The target was a Fido domain-containing protein from Actinomycetes. Its binding site consisted of a short helical stretch and the adjoining loop, which displayed hydrophobic and aromatic side chains. The binder was an antibody Fv. All structures and binding outcomes described here were computed rather than measured.

Target sequence: MIEYLTLEDALILIEDLAVGPVRDLGLLDSALHRPAATLWGHDAYATIDEKAAALLDSLVRNRPLVDGNKRLGWLATLVFLDINGHWIEAPDDDAYQLVMAVAAGELSLKGTAEALSQWRSHESEEIR

Starting antibody: VH: QVQLVQSGAEVKKPGSSVKVSCKASGGSLGDYVVSWVRQAPGQGLEWMGGILLSLDMINYAQKFQGRVTITADESSAYMELSSLRSEDTAVYYCATWNEAYFIPEEEYWGQGTLVTVSS VL: DIQMTQSPSTLSASVGDRVTITCRASQNINSELAWYQQKPGKAPNLLIYKASILATGVPSRFSGSGSGTEFTLTISSLQPDDLATYYCQQILGPYTFGQGTKVEVK

The predicted pose of the binder on its target:
């Protein structure tokens, strides 16, 4: 069962990051619900990585805050994965470049999910 | 603001196929769920199926499985119905619904396409 | 597939009457229900989505209620412009419409 971020969770993250203020509460709420969207009885975003990508894409591109949408988007993505038992290990520069590419519309949602997936699977190999 | 313009009316013989087009202007279909809905004369609405191009999702109503094919590109959607019967005489609508936001704002409908199946 | 049953099939009412249309789902659909209005020769028009949320530009005399399996569309004071056929649609699974309710002049 997938756990999703609530509006209250996002407001806490916004406060912790000292970003905002919230420009459009409806767009923020919409971005938080996008990962759980279904269509014709099926998840629109079928994998955990696709759900994370949908969250990141909406927060970064819908711009629900006056300032700090990229920072909120990345942190919210990490928290979403963490509450579902998944971790990302990415170099800071690579994470920054991913977020910038999403913001510029240079990556598809599936491309974003693939990038997240690669960083998530690397942690599994560390057991050796 | 998306506007949907459908192809013109058609008269078909039983056993043939029809392909109805739905062209978007003022926007792209990529982020919209496109549905096909038909209505036989004097009857209710029937959902036939739909497509969401950006997520490669396609679904068909059970009644039309095997006879309907729905395709799309960024500017147009298409519905093809094969093995036509007289009962398929109807007005065929395309309609869009914005899936990308939690709060849907707008639903757009094409003008309808009359398909008449007669021997 | 989720079946939607509307009642009544036909309803005669006078201008100013309160009109109530009921829609029943064959299974729990939470609040995943829309209401449409259709006038002769025209495409349907969205009235309500998520059972109770009024679509943009729809007069406030329209309201929707219900959740689970039982849903109601209410017109508080019928106007001449409201004489039409009304459909419910569930949007939880592969979409299905109710069979429609025709509102006629008494």

Numbering is sequential along each chain, and residues without a heavy-chain or light-chain label belong to the target. The helix contributed Asp29, Ser30, His33 and Arg34, and the loop ran from Ala37 to Tyr45. In the starting model, Trp40 lay against heavy-chain Val33, Trp47 and Asn59 and light-chain Pro94 and Tyr95, while heavy-chain Phe102 rested on Ser30 and His33. Each trial was compared with the baseline, the best design up to that point.

The first trial changed heavy-chain leucine 52 to valine and light-chain proline 94 to alanine, at positions touching Leu39 and Trp40, respectively. The pair was predicted to be deleterious. The valine still met Leu39, but the alanine made no steady contact, and heavy-chain Met57 shifted from Ala44 to Trp40. Shrinking both side chains may have loosened the fit around the loop.

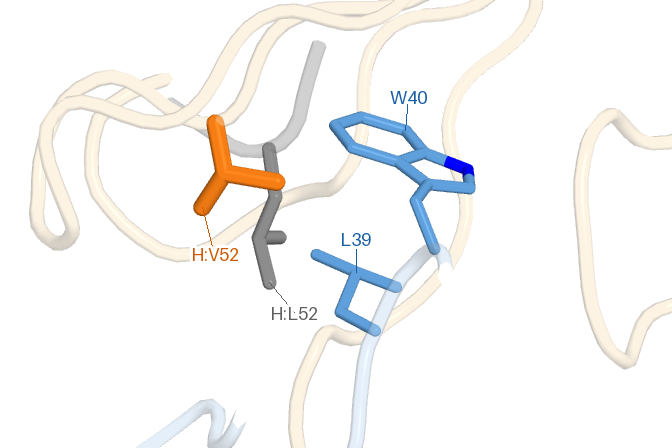
Heavy-chain leucine 52 to valine beside Leu39 and Trp40, with the old side chain in gray, the new one in orange and target residues in blue. The close-ups each come from a single predicted structure, whose polar contacts are dashed; a bond that most other predictions lack is treated as absent in the text.

The second trial combined heavy-chain isoleucine 58 to threonine with heavy-chain glutamate 99 to phenylalanine. The old residues only grazed Trp40 and Tyr45, respectively. Predicted affinity increased, and both substitutions entered the baseline. The threonine remained peripheral, whereas the phenylalanine lay against Ala37, Leu39, Ala44 and Tyr45. A ring plausibly suited this nonpolar patch better than a carboxylate, although neither substitution was tested alone.

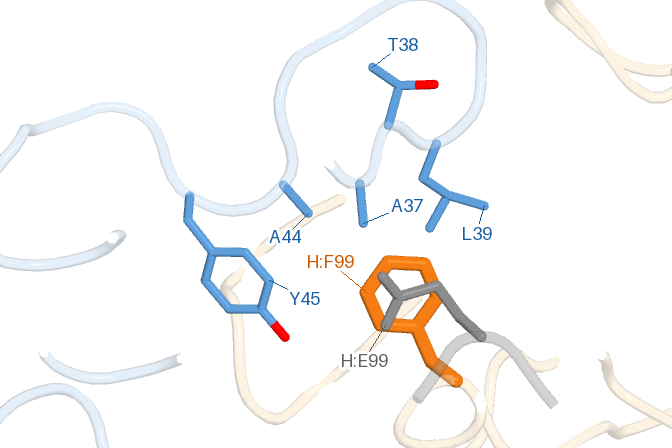
Heavy-chain glutamate 99 to phenylalanine among Ala37, Thr38, Leu39, Ala44 and Tyr45.

The third trial changed that heavy-chain phenylalanine 99 to tryptophan, along with light-chain proline 94 to isoleucine; the proline by now only brushed Trp40. The combination was predicted to be neutral, and the baseline stood. The tryptophan covered the same patch and hydrogen-bonded to Tyr45, while the isoleucine reached Trp40. The patch apparently had room for a larger ring, but the added contacts brought no net gain.

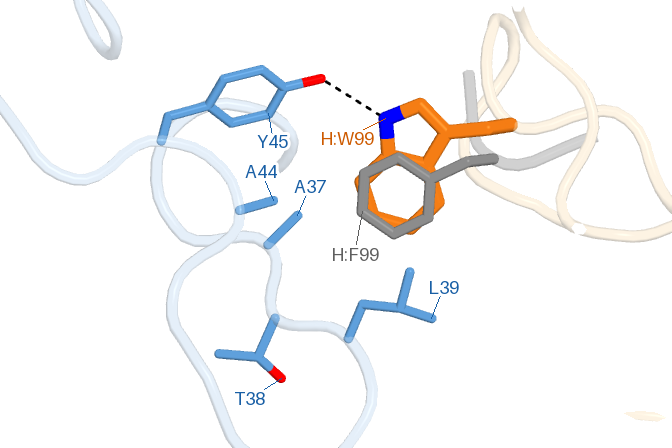
Heavy-chain phenylalanine 99 to tryptophan among Ala37, Thr38, Leu39, Ala44 and Tyr45.

Heavy-chain valine 33 to asparagine and heavy-chain leucine 52 to phenylalanine made up the fourth trial. Both old residues touched Leu39, and the valine also met Trp40. These substitutions were expected to reduce affinity. The asparagine kept only Trp40 and the new ring stayed on Leu39, while heavy-chain Phe99 lost Tyr45 and heavy-chain Phe102 lost His33. An amide beside greasy side chains, the added bulk, or both may have disturbed the seating.

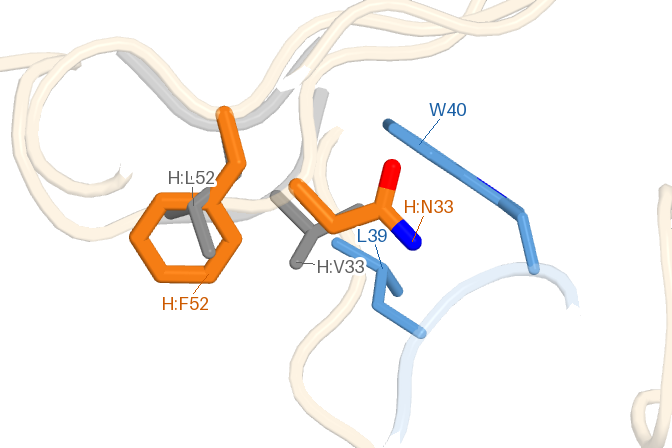
Heavy-chain valine 33 to asparagine and leucine 52 to phenylalanine beside Leu39 and Trp40.

The fifth trial introduced heavy-chain leucine 52 to aspartate and light-chain tyrosine 95 to aspartate, replacing residues that contacted Leu39 and Trp40, respectively. Predicted affinity was essentially unchanged, and the baseline was kept. Both aspartates made only glancing contact, and heavy-chain Phe102 left His33, but heavy-chain Phe99 gained Thr38 and heavy-chain Tyr101 gained Asn62. These shifts may have compensated, though the contacts did not clearly explain the tolerance for charge.

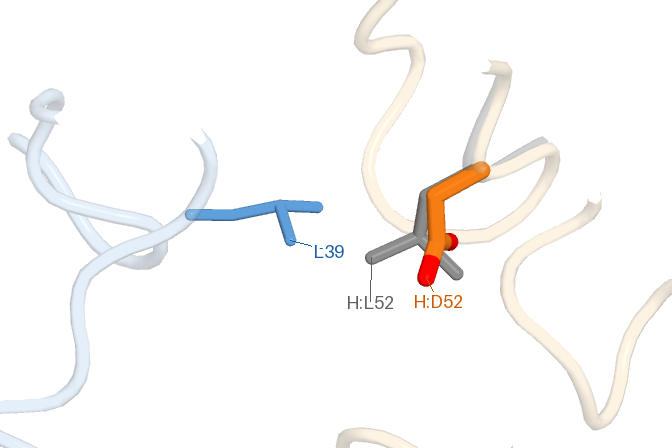
Heavy-chain leucine 52 to aspartate beside Leu39.

In the sixth trial, heavy-chain glycine 50 to valine and isoleucine 51 to tyrosine accompanied light-chain proline 94 to leucine. All three old residues lay at the fringe of Trp40. The set was predicted to be strongly deleterious. No reliable binding geometry emerged, so crowding of Trp40 by the larger side chains was only a possible explanation.

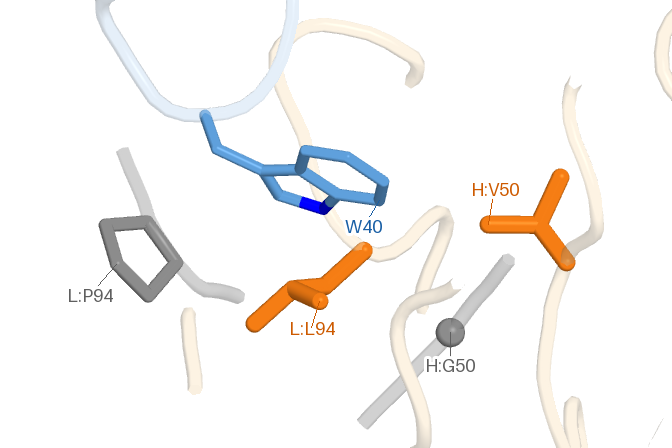
Heavy-chain glycine 50 to valine and light-chain proline 94 to leucine near Trp40.

The seventh trial paired heavy-chain glycine 50 to arginine with light-chain tyrosine 95 to glutamate. The glycine skirted Trp40, and the tyrosine pressed against it. Predicted affinity decreased sharply, and again the antibody could not be placed with confidence. Since an acid at light-chain position 95 had been tolerated earlier, suspicion fell on the arginine: the glycine may have left space that Trp40 needed.

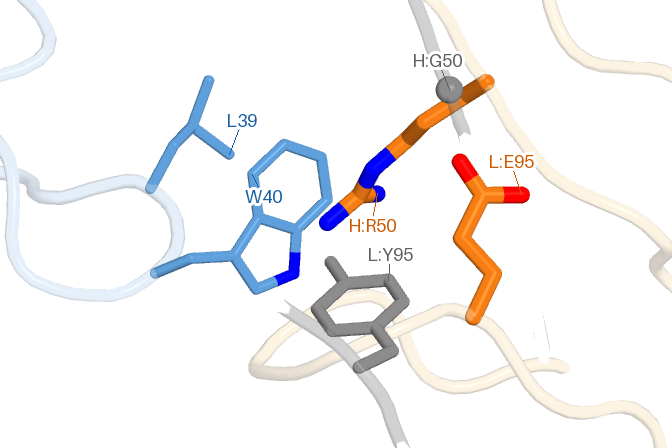
Heavy-chain glycine 50 to arginine and light-chain tyrosine 95 to glutamate near Leu39 and Trp40.

The eighth trial changed heavy-chain valine 33 to alanine and light-chain tyrosine 95 to proline. Both old residues flanked Trp40, and the valine also touched Leu39. This was predicted to destabilize the complex. The replacements kept those partners, and hydrogen bonds formed from heavy-chain Ser35 to Trp40 and heavy-chain Asn59 to His42. However, light-chain Leu92 lost its backbone hydrogen bond with Gly41, and heavy-chain Phe102 lost His33, suggesting that the loop had settled differently against the smaller side chains.

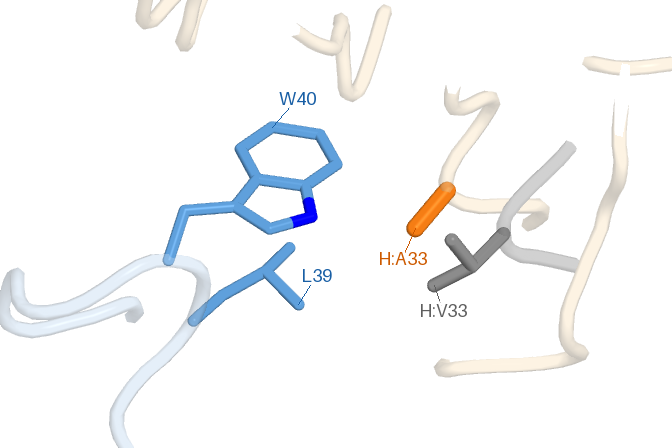
Heavy-chain valine 33 to alanine beside Leu39 and Trp40.

In the ninth trial, heavy-chain tryptophan 97 to tyrosine came with heavy-chain alanine 100 to leucine. The tryptophan rested on Leu39, and the alanine scarcely reached Arg34. The pair was expected to enhance affinity and was carried forward. The tyrosine largely withdrew from Leu39, while the leucine lay against Arg34. Arginine's aliphatic stem can support hydrophobic packing, which may have contributed, although the two effects were not separated.

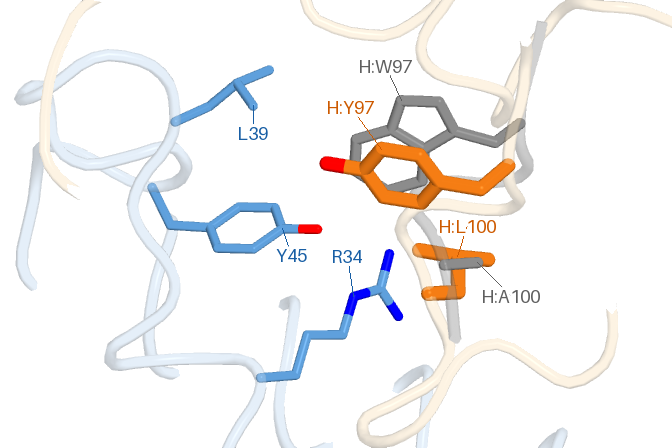
Heavy-chain alanine 100 to leucine and tryptophan 97 to tyrosine near Arg34, Leu39 and Tyr45.

The tenth trial combined heavy-chain tyrosine 101 to lysine with light-chain isoleucine 53 to phenylalanine and leucine 92 to tyrosine. The old tyrosine grazed Ser30, the isoleucine had no steady partner, and the leucine formed a backbone-to-backbone hydrogen bond with Gly41. The set was predicted to be beneficial and became the baseline. Each replacement behaved like its predecessor, and heavy-chain Phe99 lost Tyr45, so the contacts did not account for the gain.

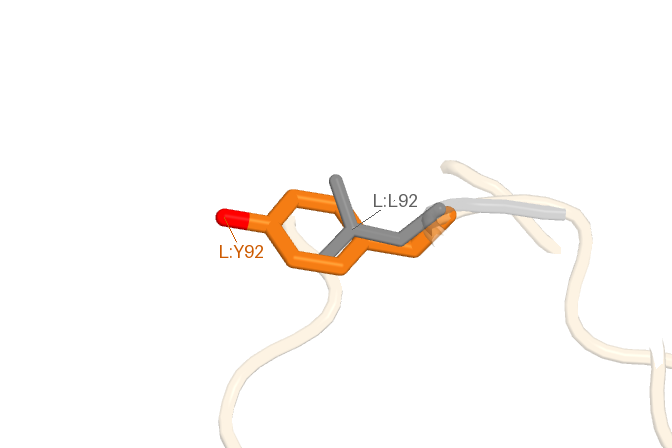
Light-chain leucine 92 to tyrosine, with no target residue close enough to be drawn.

The eleventh trial made the substitutions heavy-chain valine 33 to tyrosine and phenylalanine 99 to isoleucine. The valine contacted Leu39 and Trp40, and the phenylalanine covered Ala37, Leu39 and Ala44. A large decrease in affinity was predicted, with no trustworthy model of the complex. The tyrosine may have been too bulky, or the branched isoleucine a poor replacement for a flat ring.

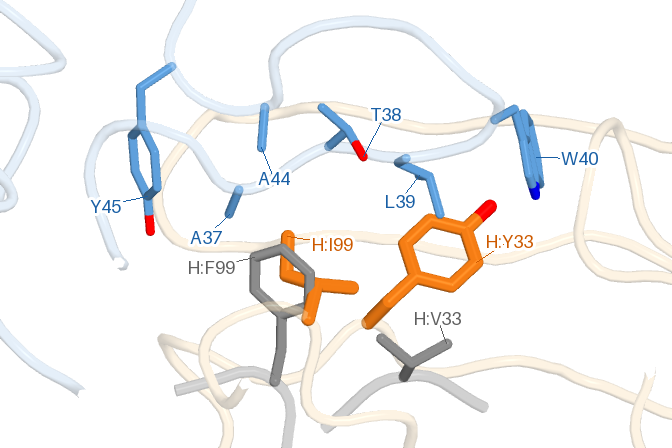
Heavy-chain phenylalanine 99 to isoleucine and valine 33 to tyrosine near Ala37, Leu39, Trp40, Ala44 and Tyr45.

Heavy-chain methionine 57 to histidine and asparagine 59 to tryptophan formed the twelfth trial. The methionine bridged Leu39 and Ala44, and the asparagine met Trp40. Predicted affinity decreased. The histidine hydrogen-bonded to Glu50 and the Ala44 backbone, and the tryptophan touched Leu39, Trp40 and His42. Yet heavy-chain Leu52 left Leu39, heavy-chain Leu55 left Ala44, and heavy-chain Phe102 lost a backbone hydrogen bond to Ser30 that the baseline had acquired. The new contacts apparently came at the cost of a shifted binding position.

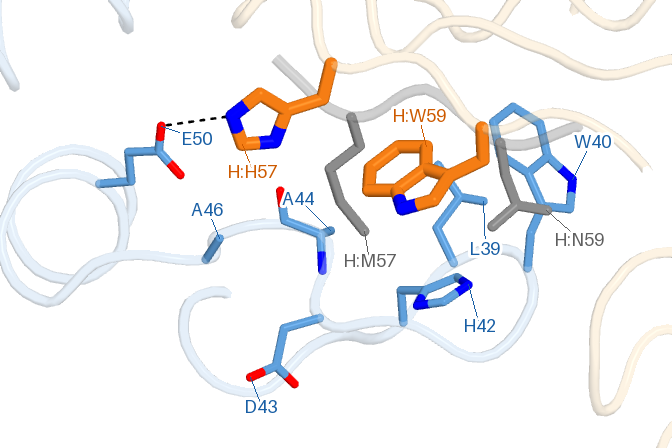
Heavy-chain methionine 57 to histidine and asparagine 59 to tryptophan near Leu39, Trp40, His42, Ala44 and Glu50, with the old binder laid onto the new pose.

The thirteenth trial joined heavy-chain leucine 55 to tyrosine and leucine 100 to phenylalanine with light-chain proline 94 to valine. The first leucine contacted Ala44 and Tyr45, the second met Arg34, and the proline brushed Trp40. Together they were predicted to destabilize the complex greatly. The tyrosine kept Tyr45 but exchanged Ala44 for Leu109, the phenylalanine moved to Tyr45, and the valine stayed marginal. The Ser30 hydrogen bond also disappeared, suggesting a weakened hold on the helix.

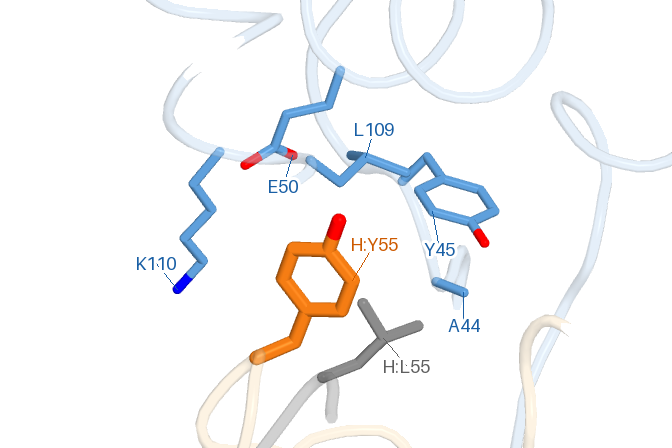
Heavy-chain leucine 55 to tyrosine near Ala44, Tyr45, Glu50, Leu109 and Lys110.

The fourteenth trial changed heavy-chain methionine 57 to valine and lysine 101 to glutamine. The methionine spanned Leu39 and Ala44, while the lysine grazed Ser30. These substitutions were expected to reduce affinity markedly. The valine contacted Trp40 instead, the glutamine remained peripheral, and heavy-chain Phe102 lost His33, although heavy-chain Phe99 regained Tyr45 and light-chain Pro94 regained Trp40. Valine probably lacked methionine's flexible reach across the loop.

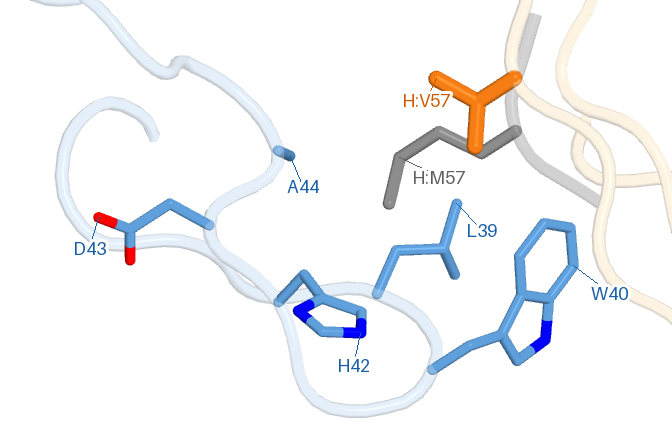
Heavy-chain methionine 57 to valine near Leu39, Trp40, His42, Asp43 and Ala44.

The fifteenth trial combined heavy-chain leucine 55 to isoleucine and threonine 58 to isoleucine with light-chain tyrosine 95 to methionine. The leucine touched Ala44 and Tyr45, the threonine skirted Trp40, and the tyrosine lay against it. The set was predicted to be strongly deleterious. Every replacement kept its partners, but heavy-chain Met57 gained Trp40 and His42, and the Ser30 hydrogen bond was lost. These modest changes did not fully explain so large an effect.

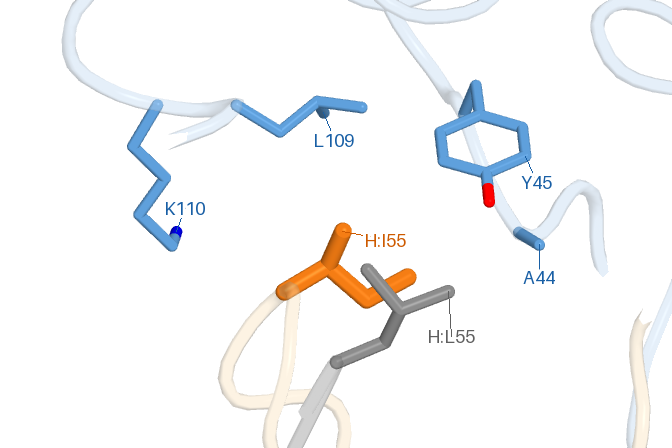
Heavy-chain leucine 55 to isoleucine near Ala44, Tyr45, Leu109 and Lys110.

The best design was the baseline from the tenth trial, which had a confidently modelled interface and much higher predicted affinity than the starting antibody. It carried heavy-chain Thr58, Tyr97, Phe99, Leu100 and Lys101, and light-chain Phe53 and Tyr92.

Final antibody: VH: QVQLVQSGAEVKKPGSSVKVSCKASGGSLGDYVVSWVRQAPGQGLEWMGGILLSLDMTNYAQKFQGRVTITADESSAYMELSSLRSEDTAVYYCATYNFLKFIPEEEYWGQGTLVTVSS VL: DIQMTQSPSTLSASVGDRVTITCRASQNINSELAWYQQKPGKAPNLLIYKASFLATGVPSRFSGSGSGTEFTLTISSLQPDDLATYYCQQIYGPYTFGQGTKVEVK

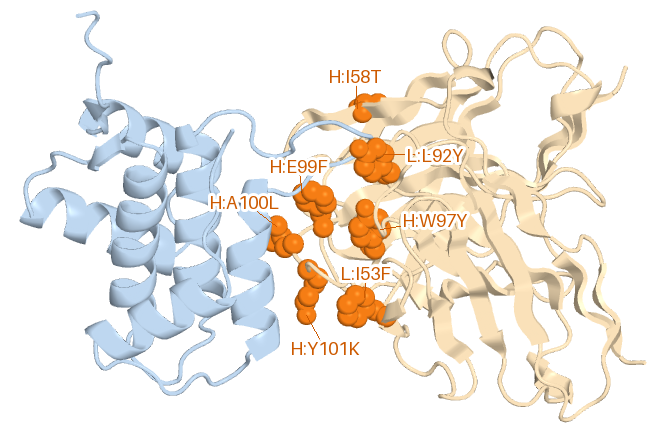
The final complex, with the target in pale blue, the binder in pale orange and side chains that differ from the start as orange spheres.

Overall, the predictions favored a close, largely nonpolar fit around the target's loop. An aromatic ring at heavy-chain position 99 covered Ala37, Leu39 and Ala44, supported by compact heavy-chain Val33, flexible heavy-chain Met57 and heavy-chain Leu55. Heavy-chain Trp47 and Asn59 and light-chain Tyr95 bordered Trp40, and the backbone of light-chain residue 92 bonded to Gly41. On the helix, the favored arrangement placed heavy-chain Leu100 against Arg34 and heavy-chain Phe102 against Ser30 and His33. Heavy-chain position 52 and light-chain position 95 tolerated aspartate when changed together, so not every hydrophobic contact appeared essential. With the caveat that substitutions were always tested in groups, the predictions argued against adding a side chain at heavy-chain position 50, replacing heavy-chain residues 33, 55 or 57, and gaining loop contacts at the expense of the helix.